# Editing a nanobody against a Flavobacteriaceae lipocalin-like domain-containing protein

Target sequence: MKHIITISIIILTSCVGLKNVSNELAGKWECYHKELEDGTTKSTDLFSGEEFEYSCDGLIIELKSDFTGSESIGGITFEYKKNDSILNLGNRNYVIEKLTKTELVIRDYDSDGTNLSNFRQKFKKIE

Starting nanobody, numbered sequentially like the target: QVQLVESGGGLVQAGDSLRLSCAASGLNFYILTMGWFRQAPGREREFVASILYSGSTAYGTDSVKGRFAISRDNAKNTMYLQMNSLKPEDTAVYYCAALVESIAEPEKLYWGQGTQVTVSS

A model of the two together, with the target as the first chain:
């Protein structure tokens, strides 16, 4: 009468097939294109009434791994988060239309309809 | 949230000067494009002047450009309109406006409540 109790340690090595899911958002991103969400690239200046083309004007954003970010102009800082395809930068919500190691495309997500204009902005990774 | 408060309006004589102020609060002043509009009774609101955070300016008409000067003091979160050589046709309510331009703030247009400028002949 001998009972051998074998304790099987189930190592949960994570059945999710561990890729290190890097924060692909982390890095420095340079805007190279801005358009209205319908693709329109020209508009009329709200104040002066003069025609203009939308431009990123050298906008660079940094998104850090600690979920803080900054904007090159004015030293503006913010927190960010991603939930599925929704990207929140500070008080502004976006849909991620594309995210690769080198490209980020975001479109305004105006769920309450209060934005004056809604844009698509395209970024290339520079760091 | 963002609040815009105009001041400096009043009753003056033709040829006088006034300086309007617009104090902004509730957001970083550097993300605002600011401007002045005016509305006389029975007329549409018209653009007077605007200024970017960079200091670049625009004016609505040649008459305004020669007599009015827009400026901003980023340390005081305040925009100004210096109005010289005032004429009776400058009589209007003057409104401050701010357009938010930032990756971290929705694009929105804010208006002050207005300040009355009356120019008597």
């Amino acid at each position: 009468m001998k009972h051998i109790i074998t304790i099987s340690i189930i190592i949960l090595t994570s059945c999710v097939g561990l890729k290190n899911v890097s924060n692909e958002l982390a890095g420095k991103w340079e805007c190279y294109h801005k358009e209205l969400e319908d693709g329109t690239t020209k508009s009329t200046d709200l104040f002066s009434g003069e025609e203009f083309e939308y431009s990123c004007d050298g906008l660079i954003i940094e998104l850090k791994s600690d979920f803080t970010g900054s904007e090159s102009i004015g030293g503006i800082t913010f927190e960010y988060k991603k939930n599925d395809s929704i990207l929140n930068l500070g008080n502004r919500n976006y849909v991620i239309e594309k995210l690769t190691k080198t490209e980020l495309v975001i479109r305004d997500y105006d769920s309450d309809g209060t934005n004056l204009s809604n844009f698509r902005q395209k970024f290339k990774k520079i760091e | 949230q963002v609040q815009l408060v105009e001041s400096g309006g009043g009753l003056v004589q033709a040829g006088d000067s006034l300086r309007l102020s617009c104090a902004a609060s509730g957001l970083n002043f550097y993300i605002l494009t600011m401007g002045w509009f005016r509305q006389a009774p029975g007329r549409e609101r018209e653009f007077v002047a605007s200024i970017l955070y960079s200091g670049s300016t625009a004016y609505g008409t040649d008459s305004v450009k020669g007599r009015f000067a827009i400026s901003r003091d980023n340390a005081k979160n305040t925009m100004y309109l210096q109005m010289n050589s005032l004429k009776p046709e400058d009589t209007a309510v003057y409104y401050c406006a701010a357009l938010v331009e930032s990756i971290a703030e929705p694009e929105k247009l804010y208006w002050g409540q207005g300040t009355q400028v009356t120019v008597s002949s």

All structures and binding effects described here were computed rather than measured.

## Step 1: Histidine in place of Ser102 and tyrosine in place of Ile103

In the binder's CDR3 loop, Ser102 hydrogen-bonded to target Glu71 and Arg92, while Ile103 nestled among target Ile61, Glu71, Phe78 and Tyr94. The paired edit was likely a setback for predicted binding. His102 met target Ile76 and Tyr103 reached Leu59 and Gln121, but both hydrogen bonds to Glu71 disappeared. The rings may have been too bulky, though neither was tested alone.

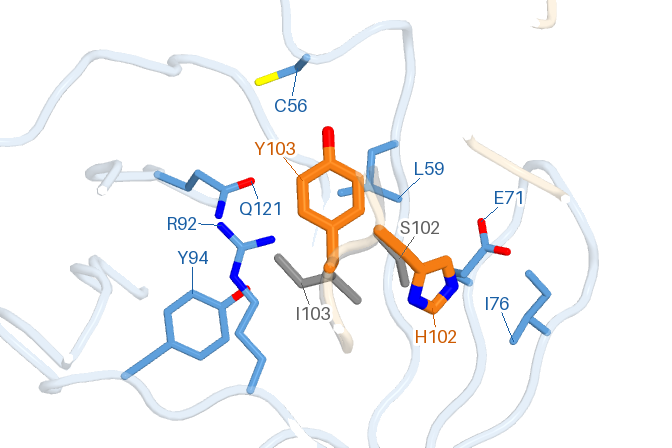
His102 and Tyr103 near target Glu71, Ile76, Arg92 and Tyr94, with old side chains gray, new ones orange and target residues blue. In every panel, a dashed line is a polar contact in that particular model; the text counts only contacts that most of the models share.

## Step 2: Tryptophan in place of Leu109

Leu109, in CDR3, lay against target Leu46 and Phe47. For binding to the target, tryptophan was predicted to be detrimental. It traded Leu46 for Leu116, and binder Ala97 lost touch with target Phe47, suggesting that the large ring disturbed the packing there.

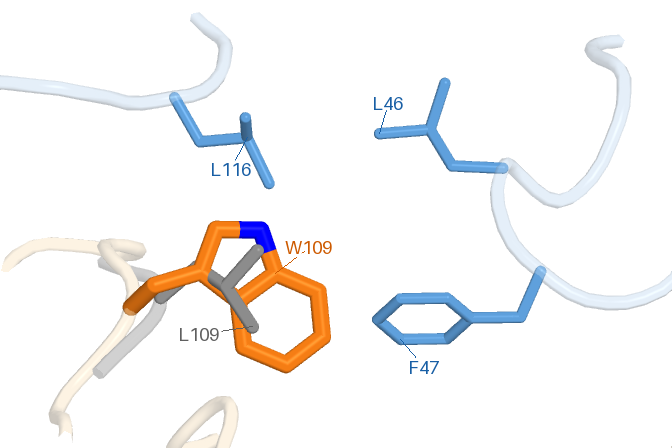
Tryptophan in place of Leu109, with target Leu46, Phe47 and Leu116.

## Step 3: Methionine in place of Asn28

Asn28, in CDR1, rested on target Ile76. The computed effect of methionine was neutral for binding. It only grazed target Gly74 and Ile76, so the original contact probably contributed little.

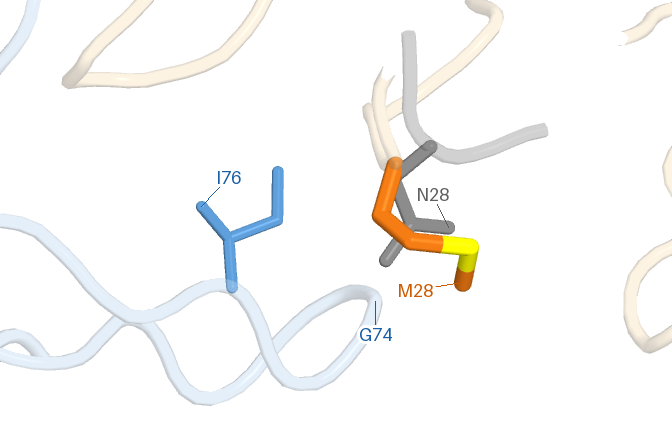
Methionine in place of Asn28, with target Gly74 and Ile76.

## Step 4: Threonine in place of Ile103

Ile103 occupied a largely hydrophobic pocket, its backbone bonded to target Glu71 and Tyr94. Threonine seemed not to matter for predicted binding. It kept those bonds and added another to Glu71, perhaps compensating for its smaller nonpolar surface.

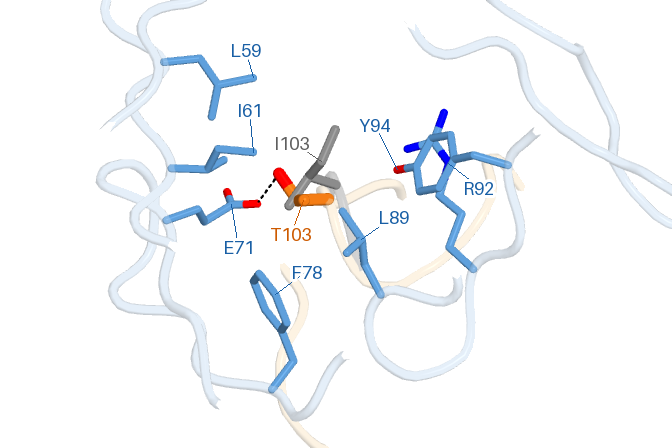
Threonine in place of Ile103, with target Ile61, Glu71, Phe78 and Leu89.

## Step 5: Arginine in place of Glu101 and glycine in place of Ser102

Glu101, in CDR3, had no steady partner, while Ser102 bonded to target Glu71 and Arg92. In the prediction, the pair was likely a wash. Arg101 sat near the like-charged target Lys34, and Gly102 retained only the backbone bond to Arg92. The serine hydroxyl appeared dispensable.

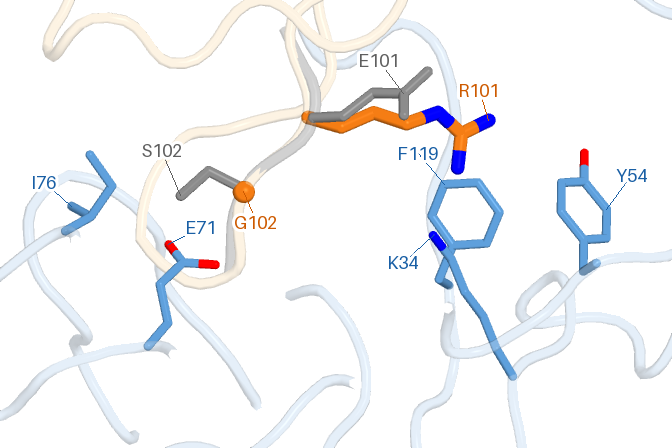
Arg101 and Gly102, with target Lys34, Glu71 and Phe119.

## Step 6: Valine in place of Ile103

Ile103 was still in the pocket formed by target Ile61, Glu71, Phe78 and Tyr94. For modelled binding, valine was neutral. It preserved the backbone bonds and also touched target Leu59 and Leu89. Like threonine, it shares isoleucine's branching near the backbone, a shape that apparently suited the site.

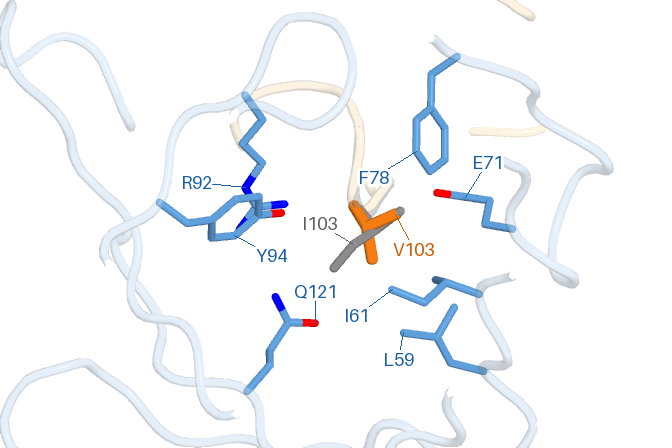
Valine in place of Ile103, with target Leu59, Ile61, Glu71 and Phe78.

## Step 7: Serine in place of Ala104 and asparagine in place of Pro106

In CDR3, Ala104 touched target Phe78 and paired its backbone with Asn91, while Pro106 leaned on Asn91 and Arg92. The predicted effect was neutral. Ser104 kept alanine's contacts and added a backbone bond to Arg92, which Asn106 also touched. Backbone pairing may have mattered more than these side chains.

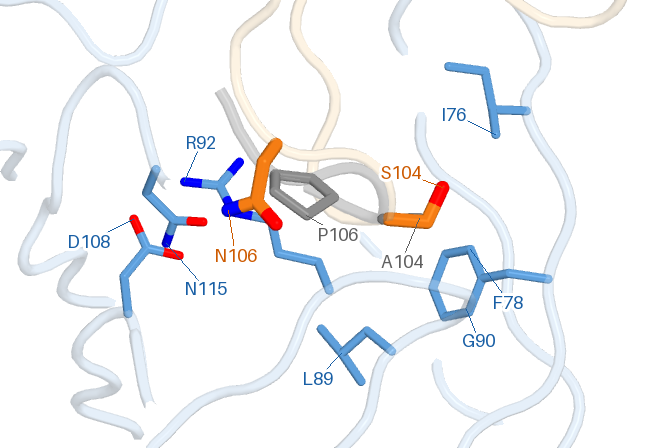
Ser104 and Asn106, with target Phe78, Leu89 and Arg92.

## Step 8: Threonine in place of Pro106

Pro106 lay across target Asn91 and Arg92. Threonine seemed to make no difference to computed binding. It stayed against Arg92 and exchanged Asn91 for Asn115, again suggesting that the loop did not need proline's rigidity.

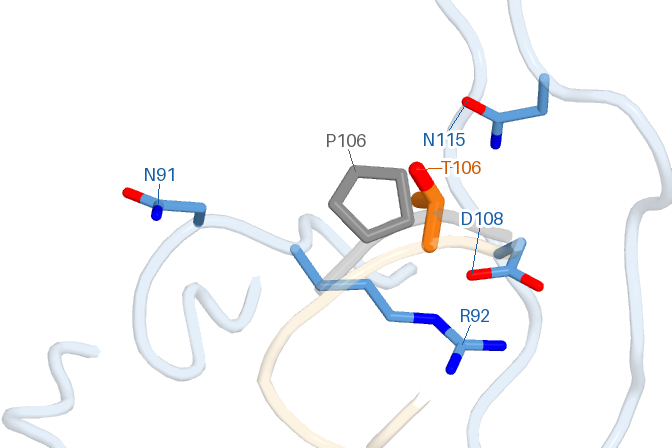
Threonine in place of Pro106, with target Asn91, Arg92 and Asn115.

## Step 9: Arginine in place of Tyr53 and serine in place of Ala58

In CDR2, Tyr53 touched target Ile73, and Ala58 had no lasting target contact. The pair was likely an improvement in predicted binding, and both edits entered the parent sequence. Arg53 still met Ile73, while Ser58 found no partner. The contacts did not explain the gain, and neither edit could be credited alone.

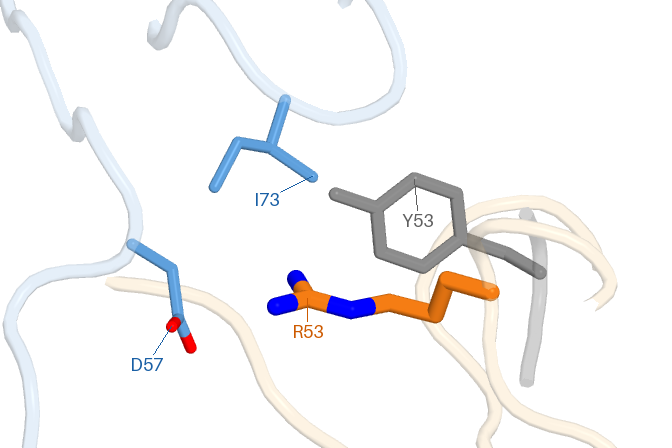
Arginine in place of Tyr53, with target Asp57 and Ile73.

## Step 10: Leucine in place of Ala104

Ala104 set its methyl group against target Phe78 and its backbone against Asn91. For binding, leucine was computed to be detrimental. It additionally reached target Glu71, Ile76 and Leu89, but binder Ser102 and Ile103 lost their bonds to Glu71, and Arg53 left target Ile73. In this parent sequence, the extra bulk may have unsettled its neighbors.

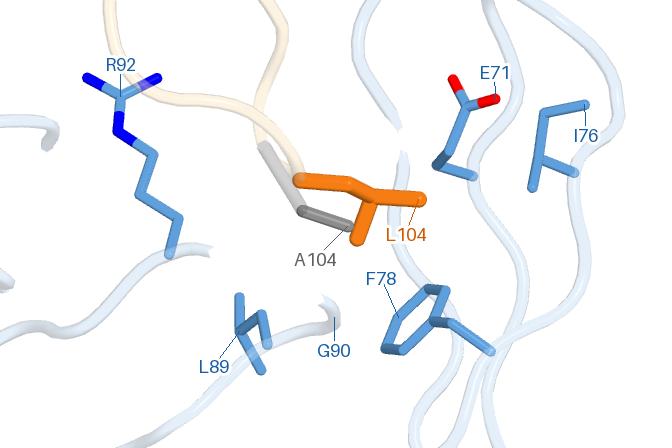
Leucine in place of Ala104, with target Glu71, Ile76, Phe78 and Leu89.

## Step 11: Tryptophan in place of Gly35

Gly35, at the end of CDR1, scarcely reached target Phe47. The predicted effect of tryptophan was unfavorable. It met that ring and hydrogen-bonded to target Asp45, but binder Thr33 and Ser50 lost their hold on the ring. Tryptophan probably took up space the target's phenylalanine needed.

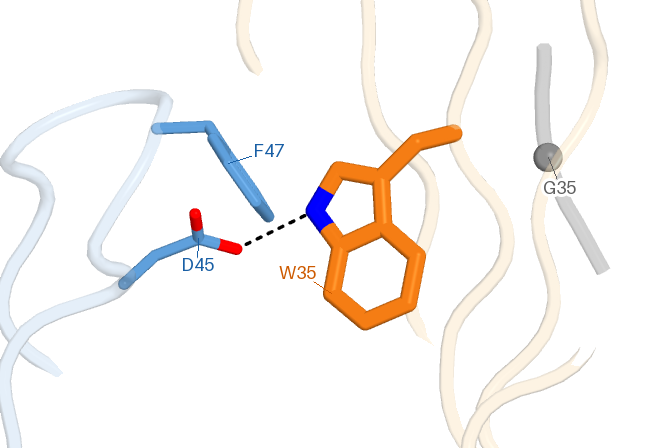
Tryptophan in place of Gly35, with target Asp45 and Phe47.

## Step 12: Isoleucine in place of Ala97

Ala97, at the base of CDR3, also bordered target Phe47. Isoleucine seemed not to matter for modelled binding. It kept that contact and altered no others, implying room for a moderately larger aliphatic group.

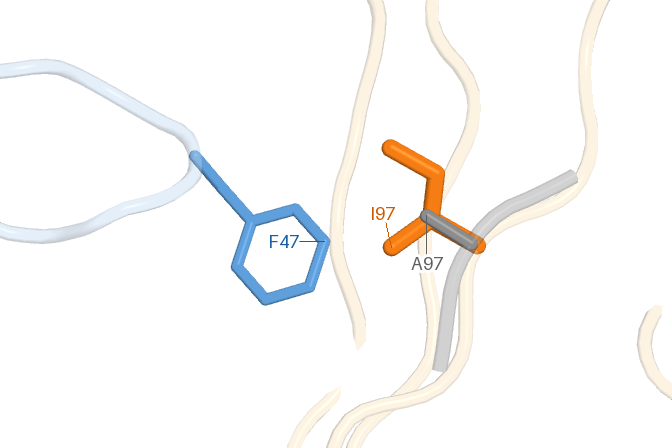
Isoleucine in place of Ala97, with target Phe47.

## Step 13: Glutamate in place of Thr33

Thr33, in CDR1, flanked target Phe47. Glutamate was likely an improvement in computed binding and joined the parent sequence. It kept the contact, although its charge lay near that of target Asp45, normally a liability. Binder Glu101 gained a salt bridge to target Lys34, but that bridge had also appeared in variants that fared no better, so the cause remained unclear.

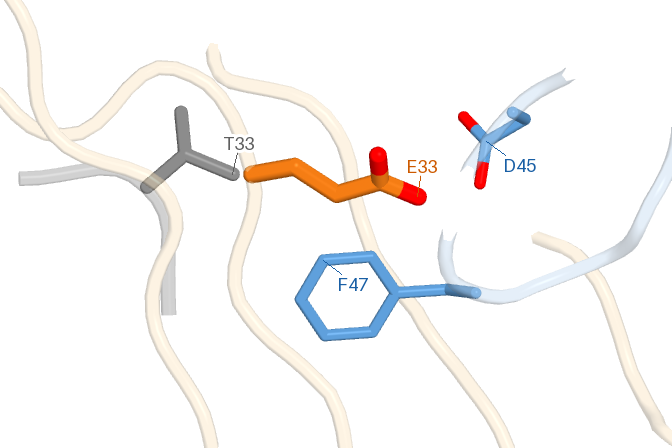
Glutamate in place of Thr33, with target Asp45 and Phe47.

## Step 14: Leucine in place of Ala104, alongside Glu33

Ala104 now touched target Phe78 and paired its backbone with both Asn91 and Arg92. For predicted binding, leucine was neutral. It made the same contacts as in step 10, but the neighboring losses seen then did not recur as new changes. Its cost apparently depended on context, and its extra packing helped in neither setting.

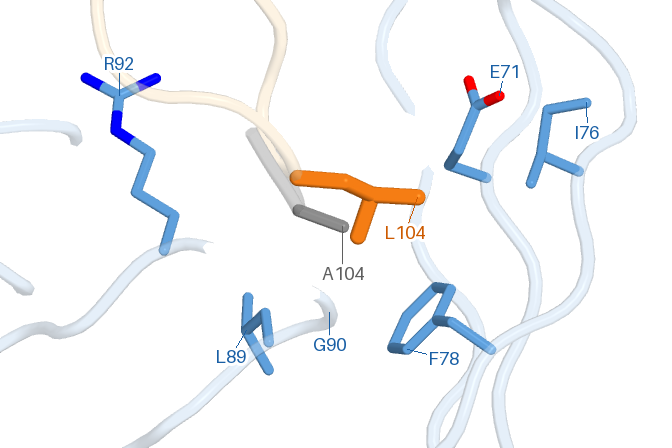
Leucine in place of Ala104, with target Ile76, Phe78, Leu89 and Arg92.

## Step 15: Arginine in place of Tyr30

Tyr30, in CDR1, lay against target Ile73. The modelled effect of arginine was unfavorable for binding. It merely brushed target Gly74 and Ile76, and binder Glu33 and Ala97 came away from target Phe47. The aromatic ring may have helped seat the binder on this nonpolar patch.

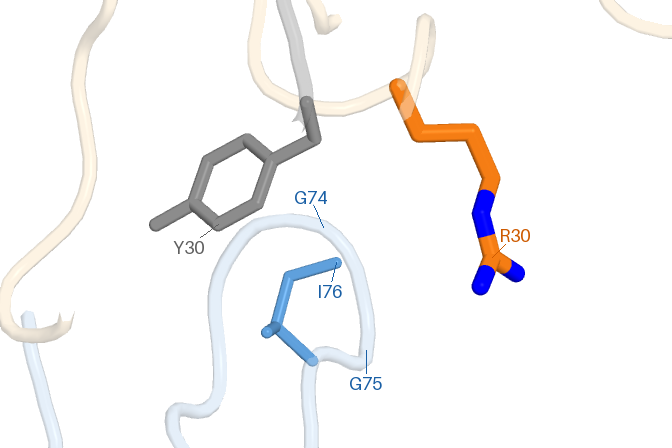
Arginine in place of Tyr30, with target Gly74, Gly75 and Ile76 and the old binder laid onto the new pose.

## Step 16: Alanine in place of Ser102

Ser102 by now held target Arg92 through its backbone alone. Alanine seemed not to affect predicted binding. The bond survived, as it had with glycine, supporting the view that the hydroxyl was unnecessary.

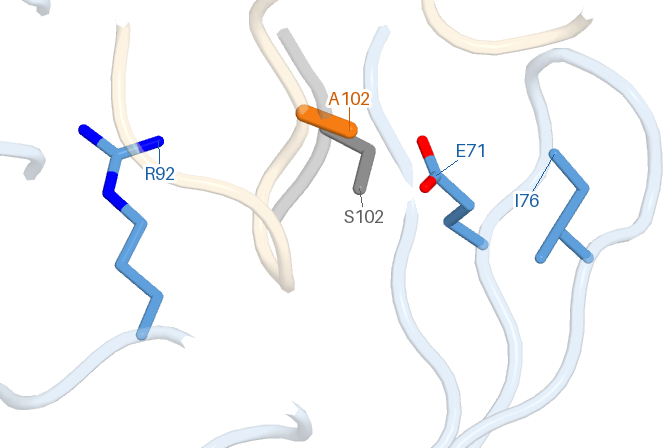
Alanine in place of Ser102, with target Glu71, Ile76 and Arg92.

## Step 17: Tryptophan in place of Asn28

Asn28 still rested on target Ile76. Tryptophan was likely an improvement in predicted binding and was kept. It made no steady target contact, while binder Ile103 gained target Leu59 and Glu107 bonded to the backbone of target Ser117. Both changes had accompanied neutral edits too, so any benefit was presumably indirect.

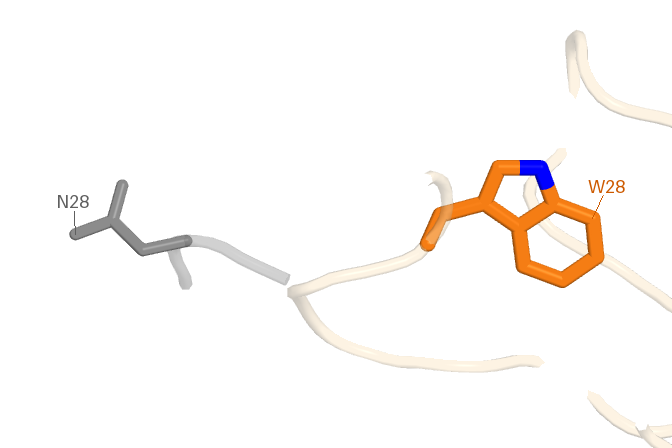
Tryptophan in place of Asn28, with no target residue near enough to be drawn.

## The resulting design

The best design carried Trp28, Glu33, Arg53 and Ser58. It was predicted to bind far better than the starting nanobody, with a confidently modelled interface.

Final sequence: QVQLVESGGGLVQAGDSLRLSCAASGLWFYILEMGWFRQAPGREREFVASILRSGSTSYGTDSVKGRFAISRDNAKNTMYLQMNSLKPEDTAVYYCAALVESIAEPEKLYWGQGTQVTVSS

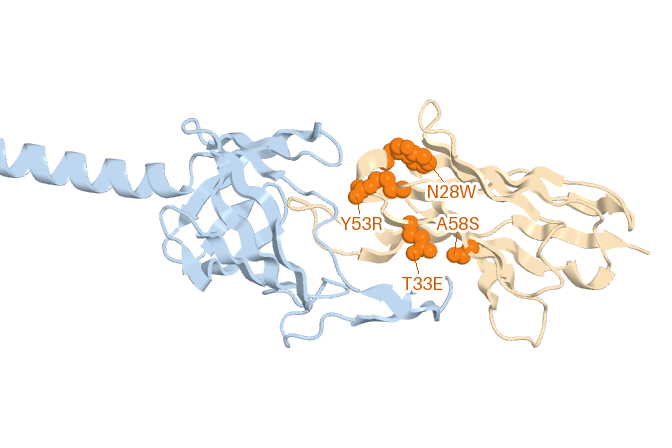
The final complex, with the target pale blue, the binder pale orange and the changed side chains as orange spheres.

## What the predictions favor against this target

CDR3 carried much of the interface. The predictions favored a compact, branched side chain at binder position 103, in the pocket lined by target Leu59, Ile61, Phe78, Leu89 and Phe123. Small residues sufficed at 102 and 104, whose backbones bonded to target Arg92 and Asn91, and position 106 was tolerant. Binder Glu101 bridged target Lys34 and Arg92, though it had been replaceable earlier. Glu105 and Glu107, never edited, bonded to target Asn91 and to Leu116 and Ser117, respectively.

Target Phe47 formed a second anchor, enclosed by binder Glu33, Phe37, Phe47, Ser50, Ala97 and Leu109. Here the predictions favored glutamate over threonine at 33, glycine at 35, leucine at 109, and alanine or isoleucine at 97. Elsewhere they preferred Tyr30, finally against target Glu71 and Ile76, along with Trp28 and the Arg53 and Ser58 pair, whose benefits the contacts left unexplained.

The predictions argued against tryptophan at 35 or 109, paired rings at 102 and 103, and arginine at 30, while leucine at 104 was neutral at best. Added bulk at either anchor never improved predicted binding, even when it created new contacts.